The target was a glycosyltransferase from Acidithiobacillus ferrooxidans.

Target sequence: MTASIIVPCHNESGSLQTLYTRVRAVMDEAGEPWEMICVNDGSGDDTLLQLIALHHQDRRVRVIDLSRNFGKEAALTAGLDAAQGEAAIPLD

Starting nanobody, numbered sequentially along the chain: QVQLVESGGGLVQAGGSLRLSCAASGRISGVNAYGWFRQAPGKEREIVGAIRRDGEPTYYADSVRGRVTISRDYAQNTVYLQMNSLKPEDTAVYYCAAIRIYRGGMAYLRRVEYYWGQGTQVTVSS

Co-folded model of the target and the binder:
């Protein structure tokens, strides 16, 4: 069963690498196919650039770039709409 | 279409410096970021760093942090990569990329697209 991890991101420069490492470790250990849909919600720091770097490194990371900060619920909705997995798992 | 032309590569001794240029032209509206990437023989293309279209946030990979700077000349639509304290490990073909993240409807999934230049060789001798 393919899992879609939905991650709203607003100014996550300091936490994004750690979150990715943890998601990868958990999902790879579970042995399920997975994707991590990261929604850049109008960040002002280097969050978007880090997301682009993660996508380049690991294509299971997908990026949605919102035109401005719409808030966590809108970002989560955008990620859920793009999810291709059989299960969708929103993260904080 | 976006067209990118890199220049500035060459042979340099370890400890030296080099400045790469990437001239962007064509349909540059909608570009979210510009990036510098490199590919050493036998390795995958890796990001060196990136700069947002609007210029303020920059990102650098850990392997080059503190040794490189990305900047833009907006009037000439040019992106620069200044590299200092070069090491033999920095030997690679360096590519400029324009990075677009499309926001389509449900039928056209949001995706990252890269528009690549032809690359410029940087060789760092020991």
């Amino acid at each position: 069963m393919t899992a879609s991890i939905i991650v709203p991101c607003h100014n996550e420069s300091g936490s994004l690498q750690t979150l990715y490492t943890r998601v990868r470790a958990v999902m790879d250990e579970a042995g399920e196919p997975w994707e991590m849909i990261c929604v850049n919600d109008g960040s002002g720091d280097d969050t978007l650039l880090q997301l682009i770097a993660l996508h380049h490194q690991d294509r299971r990371v997908r990026v949605i770039d919102l035109s401005r900060n719409f808030g966590k619920e809108a970002a989560l909705t955008a990620g859920l709409d793009a999810a291709q997995g059989e299960a969708a798992i929103p993260l904080d | 279409q976006v067209q990118l032309v890199e220049s500035g590569g060459g042979l340099v001794q370890a400890g030296g410096s080099l400045r790469l240029s990437c001239a962007a032209s064509g349909r540059i509206s909608g570009v979210n970021a510009y990036g510098w990437f490199r590919q050493a023989p036998g390795k995958e293309r890796e990001i060196v760093g990136a700069i947002r279209r609007d210029g303020e946030p920059t990102y650098y990979a850990d392997s080059v942090r503190g040794r490189v700077t990305i900047s833009r000349d907006y009037a000439q639509n040019t992106v620069y990569l200044q590299m200092n304290s070069l090491k033999p490990e920095d030997t690679a073909v360096y590519y400029c990329a324009a990075i677009r993240i499309y926001r389509g409807g449900m039928a056209y999934l949001r995706r990252v697209e890269y528009y690549w230049g032809q690359g410029t060789q940087v060789t760092v001798s020991s």

All structures and binding effects were predicted from modelled interfaces, and none was measured.

## Trial 1

I51→V in the binder's CDR2 was predicted to weaken binding greatly. I51 had only grazed target L49, yet the shorter valine left no reliable model of the complex. So marginal a contact did not explain the result.

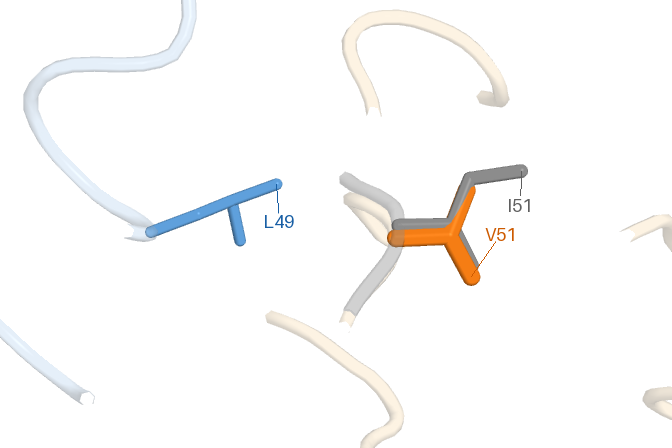
I51→V near target L49, with the old side chain gray, the new one orange and target residues blue. Only one of the repeated predictions is pictured each time, with dashes for its possible hydrogen bonds; only those that persist from model to model count as bonds in the text.

## Trial 2

R52→T in CDR2 with I101→L in CDR3 scored far below the starting design. Binder R52 had hydrogen-bonded to the backbone of target S43 and lain against L48 and L49, while I101 had contacted target I52, V63 and D65. The variant could not be placed with confidence. Threonine lacks arginine's reach, but neither mutation was isolated.

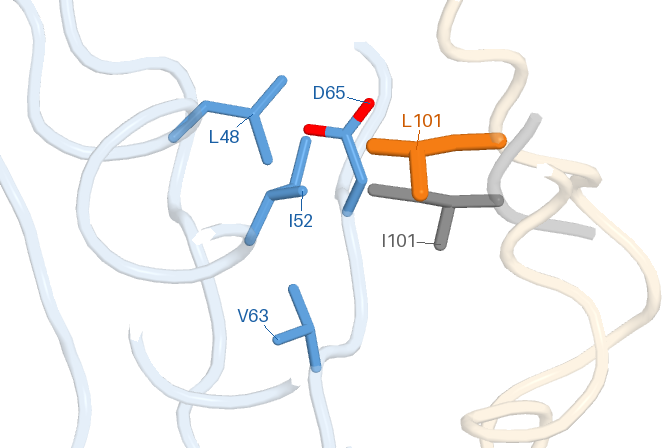
I101→L with target L48, I52, V63 and D65.

## Trial 3

The CDR3 mutations I101→Y and R103→P were expected to hurt badly. I101 had rested on target I52, V63 and D65, and R103 had brushed D65 and L66. No dependable pose emerged, possibly because tyrosine crowded the site or proline constrained the loop.

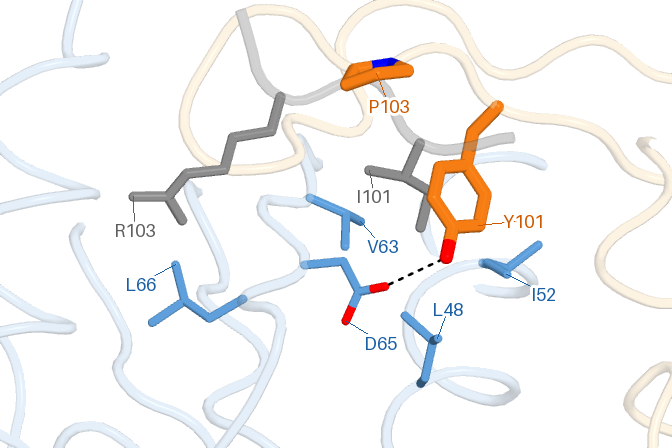
I101→Y and R103→P with target I52, V63, D65 and L66.

## Trial 4

Y59→T in CDR2, with I99→V and Y114→F in CDR3, was predicted to destabilize the complex severely. The original residues had all contacted one target helix: Y59 at L49, Q50 and A53, I99 at I52, and Y114 at H55. Trimming them may have removed too much contact surface, but the pose was uncertain and their effects were inseparable.

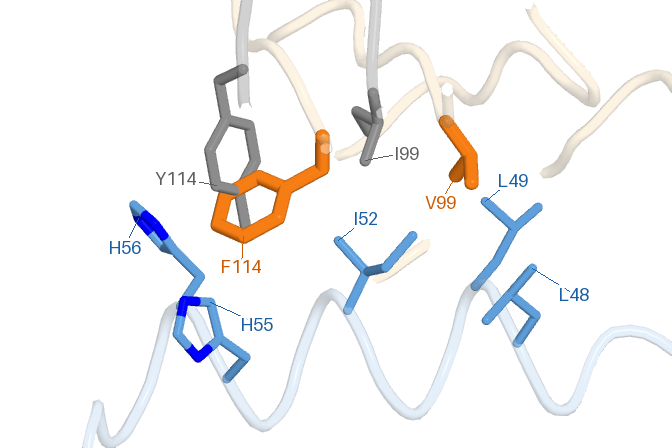
Y114→F and I99→V with target I52, H55 and H56.

## Trial 5

With R110→H and V112→I in CDR3, the binder was predicted to bind more tightly. R110 had contacted target I64, whereas H110 also reached D65 and hydrogen-bonded to its backbone. I112 kept valine's contacts with target H55 and V63 and added I52, suggesting that its extra carbon filled space between helix and strand.

Elsewhere, binder Y59 gained target D46, and Y114 gained packing and a backbone hydrogen bond at target I52. Binder N32 and R52 lost their hydrogen bonds to D65 and S43, respectively, and I101 left V63. Both mutations were carried into the working design, with the credit undivided.

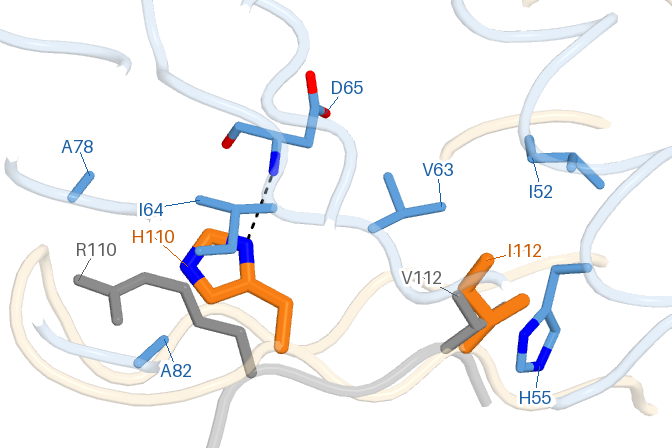
R110→H and V112→I with target I52, H55, V63, I64 and D65.

## Trial 6

I101→M with I112→D in CDR3 scored far below the working design and gave no trustworthy pose. I101 had contacted target L48 and D65, and I112 had lain against target I52, H55 and V63. A carboxylate on that largely nonpolar patch was probably costly, although methionine may have contributed.

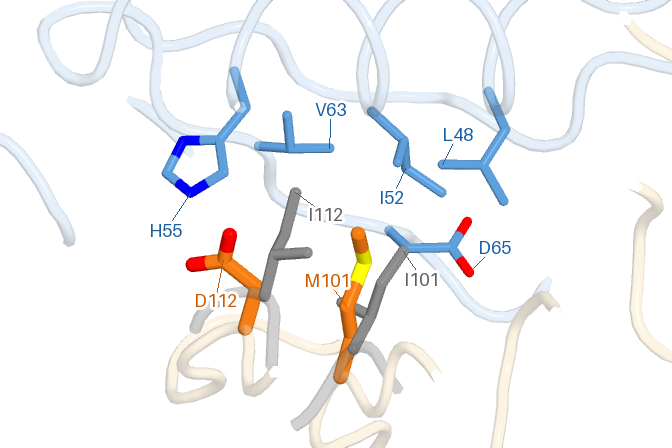
I101→M and I112→D with target L48, I52, H55, V63 and D65.

## Trial 7

Together, A50→H, I51→R and P57→F in CDR2 were predicted to make binding much weaker. A50 had sat against target L49, I51 had skimmed the same residue, and P57 had contacted target D45 and D46. The variant's placement was unreliable, perhaps because these larger side chains did not fit so close to the target.

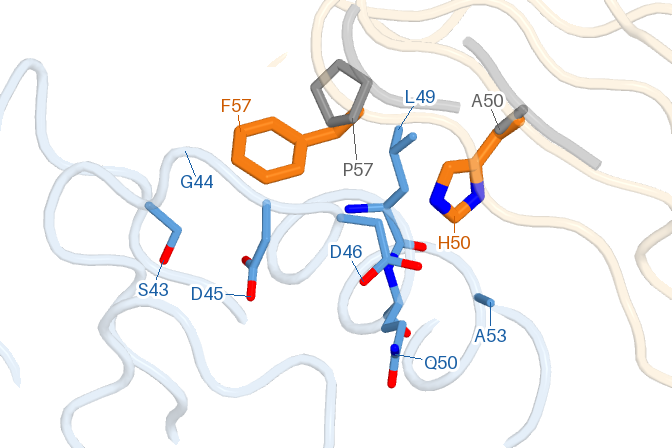
P57→F and A50→H, laid onto the earlier design's pose, with target D45, D46 and L49.

## Trial 8

I99→F and Y108→W in CDR3 were jointly expected to hurt. F99 retained the contact with target I52, while W108 exchanged a glancing contact with target A82 for equally faint ones with R62 and Q84. Binder H110 lost its packing and backbone hydrogen bond at target D65, suggesting that the added bulk shifted the loop.

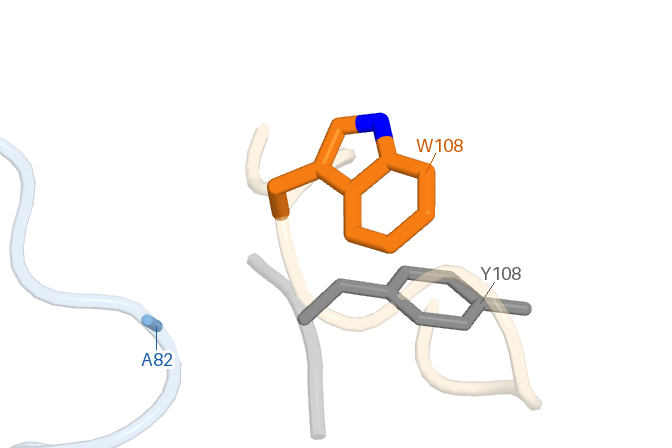
Y108→W near target A82.

## Trial 9

A50→V in CDR2 was predicted to destabilize the complex. Valine contacted target L49 as alanine had, but binder R52 lost target L48, and H110 lost its packing and hydrogen bond at D65. The branched side chain may have nudged the binder out of position, which would fit the outcome with the still larger histidine in trial 7.

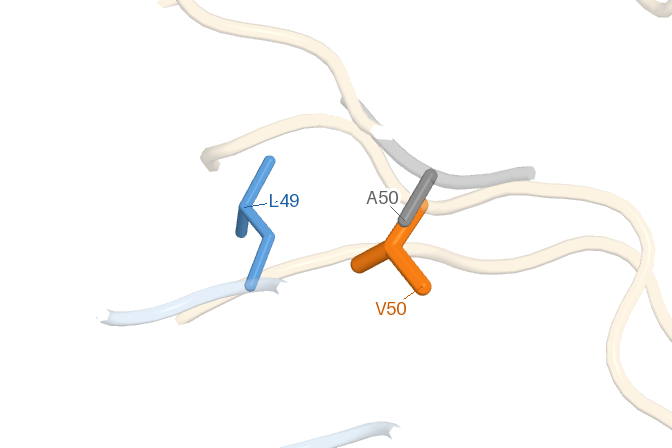
A50→V against target L49.

## Trial 10

A variant combining I51→Y in CDR2 and Y114→L in CDR3 scored far below the working design. I51 had been at the fringe of target L49, whereas Y114 had contacted target I52, H55 and H56 and hydrogen-bonded to the backbones of I52 and H56. No credible pose remained. Losing the ring was a plausible cause, but every variant altering I51 had also fared poorly.

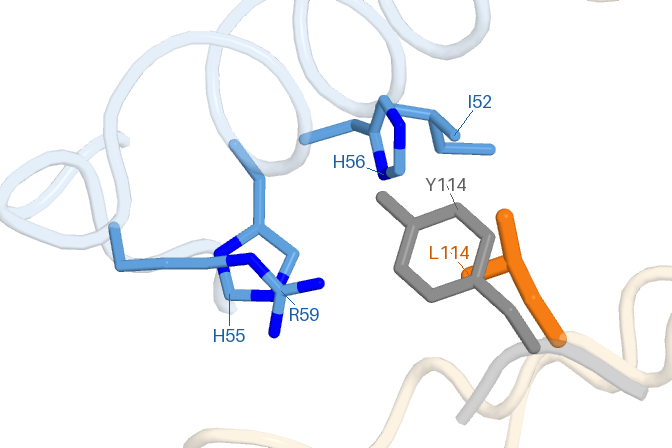
Y114→L with target I52, H55 and H56.

## Trial 11

Y59→I in CDR2 with Y114→D in CDR3 was expected to hurt greatly. Y59 had covered target D46, L49 and Q50, and Y114 had met the far end of that helix at I52, H55 and H56. The complex could not be modelled reliably, perhaps because neither replacement offered a ring's broad surface.

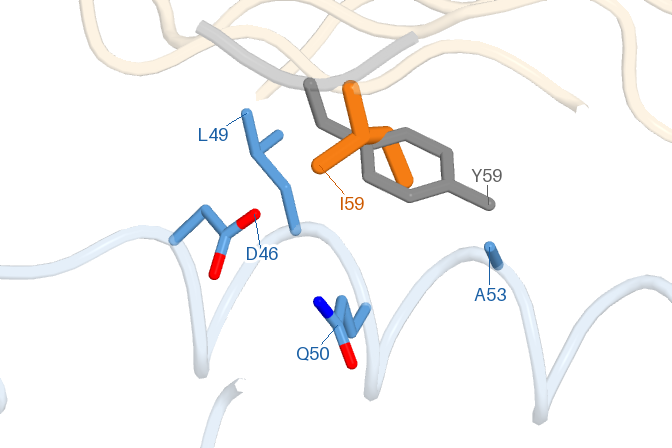
Y59→I with target D46, L49, Q50 and A53.

## Trial 12

For T58→S in CDR2 with Y114→Q in CDR3, predicted binding was much weaker, and the pose was uncertain. T58 had made only slight contact with target D46 and L49. The likelier cause was therefore flexible, polar glutamine replacing the ring against target I52, H55 and H56, though this was not tested separately.

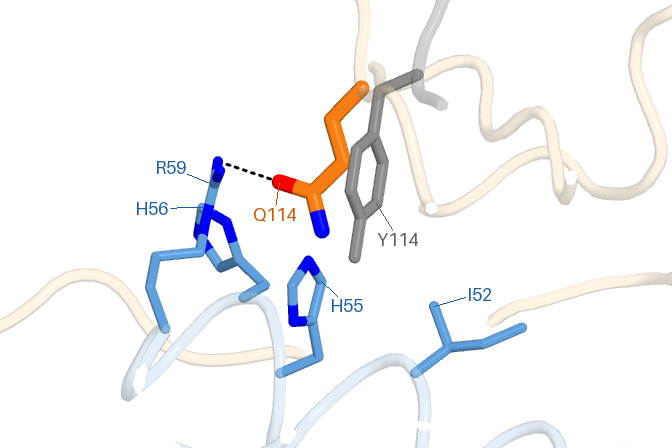
Y114→Q with target I52, H55 and H56.

## Trial 13

Y114→F alone in CDR3 was predicted to stabilize the complex greatly and entered the working design. Phenylalanine preserved the packing against target I52, H55 and H56 but gave up the hydrogen bonds to the target backbone. The contacts alone did not explain the gain; burying the hydroxyl may have cost more than those bonds returned. The same mutation had appeared in trial 4, so that loss probably reflected its companions or the earlier background.

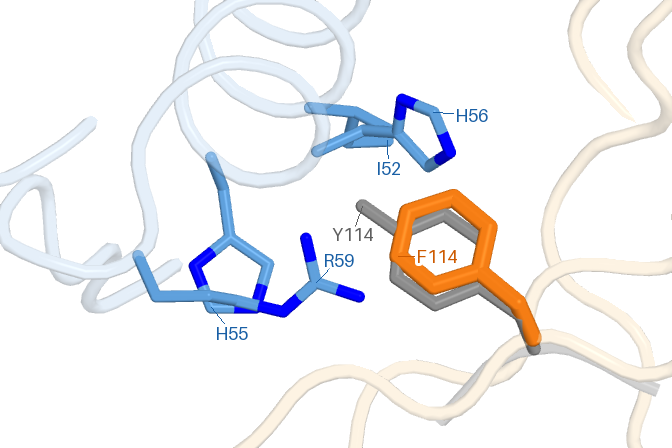
Y114→F with target I52, H55 and H56.

## Trial 14

I101→V in CDR3 scored below the working design. Isoleucine had contacted target L48, whereas valine contacted target I52 instead, and binder R103 picked up target S67. The shorter side chain apparently could not reach L48, and the new contacts did not seem to compensate.

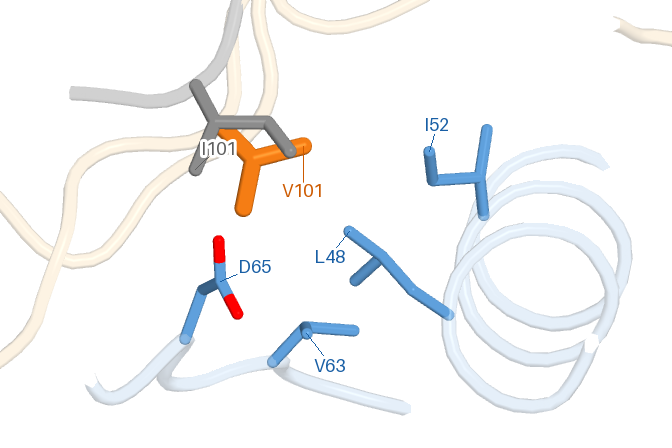
I101→V with target L48, I52, V63 and D65.

## Trial 15

I112→Y in CDR3 was predicted to destabilize the complex severely. Isoleucine had fitted among target I52, H55 and V63, and tyrosine yielded no dependable pose. Taken with valine and aspartate at this position, the result suggested a nonpolar site of limited size.

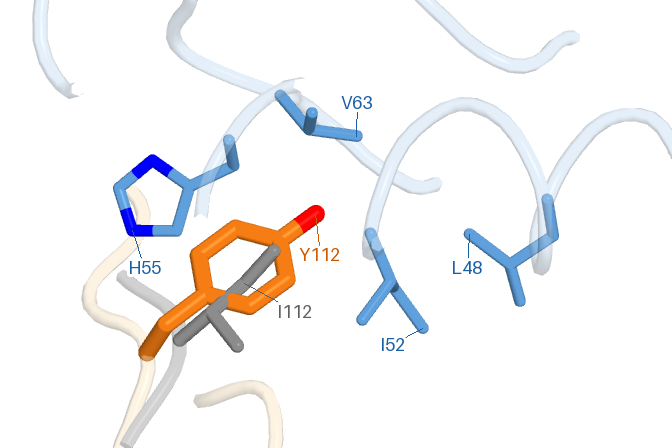
I112→Y with target I52, H55 and V63.

## Trial 16

With R103→Y and F114→I in CDR3, the binder was predicted to bind much more weakly. R103 had formed a salt bridge with target D65 and hydrogen-bonded to its backbone, but Y103 kept only the packing. I114 merely brushed target H56, where phenylalanine had covered I52, H55 and H56. Either loss could have driven the result.

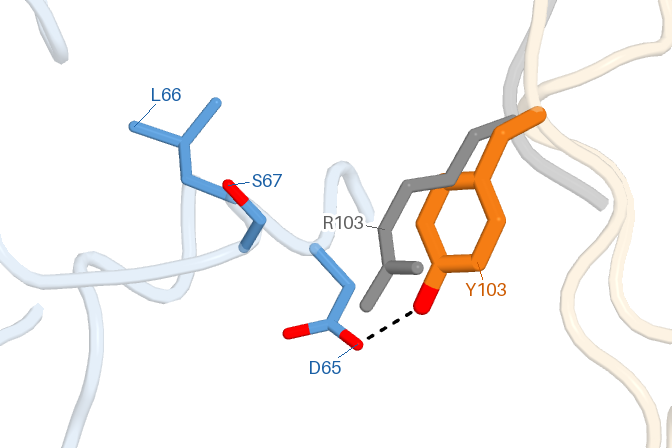
R103→Y with target D65, L66 and S67.

## Trial 17

The CDR3 combination I101→L, Y108→P and L109→Y was expected to help and was retained. L101 kept target L48 and added I52 and D65, while P108 kept A82 and added Q84. L109 had made no consistent contact, but Y109 lay against target R62 and hydrogen-bonded to it, a pairing suited to tyrosine's ring and hydroxyl.

The broader interface plausibly explained the gain, although no mutation was isolated. Leucine's presence here also suggested that the loss in trial 2 had arisen from R52→T or the earlier background.

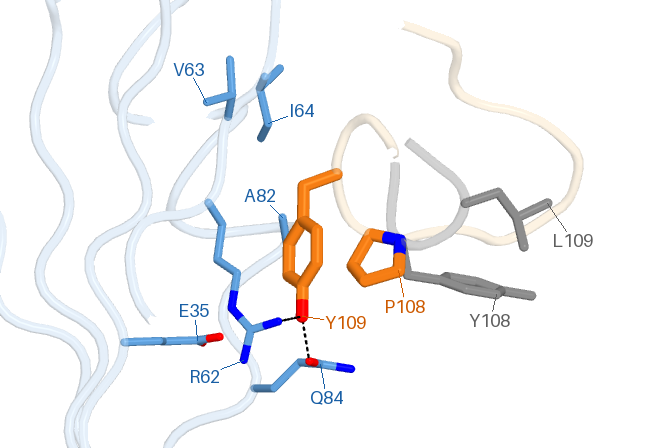
L109→Y and Y108→P, with the old binder laid onto the new pose, near target R62, A82 and Q84.

## Final design and target preferences

The best design came from trial 17 and carried I101→L, Y108→P, L109→Y, R110→H, V112→I and Y114→F. It scored far above the starting design, and its interface was modelled with confidence.

Final sequence: QVQLVESGGGLVQAGGSLRLSCAASGRISGVNAYGWFRQAPGKEREIVGAIRRDGEPTYYADSVRGRVTISRDYAQNTVYLQMNSLKPEDTAVYYCAAIRLYRGGMAPYHRIEFYWGQGTQVTVSS

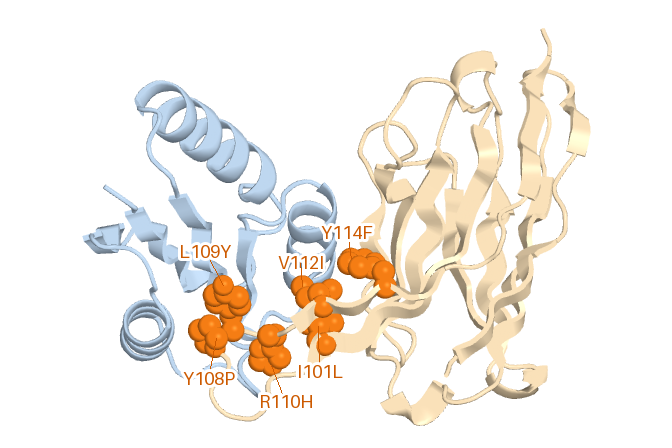
The final complex, with the target pale blue, the binder pale orange and the side chains that differ from the start as orange spheres.

The predictions favored nonpolar coverage of the target helix spanning L48 to H56. At binder position 114, against target I52 and H56, they preferred a ring without a hydroxyl. They favored medium aliphatic side chains at 99, 101 and 112, against target L48, I52, H55 and V63. In CDR2, small A50 and the longer R52 and Y59 surrounded target L49, with P57 against D45 and D46. Framework F37, I47 and W116 also contacted the helix but were never varied.

Along the target strand from R62 to D65, the favored design paired packing with hydrogen bonds, from binder Y109 to R62 and from H110 to the backbones of V63 and D65. Beside them, compact P108 rested on A82 and Q84.

Single mutations argued against enlarging binder A50, shortening I51 or residue 101, and placing tyrosine at 112. Evidence from combined mutations, which was less certain, also disfavored charge at 112, replacing Y59 and any non-aromatic residue at 114.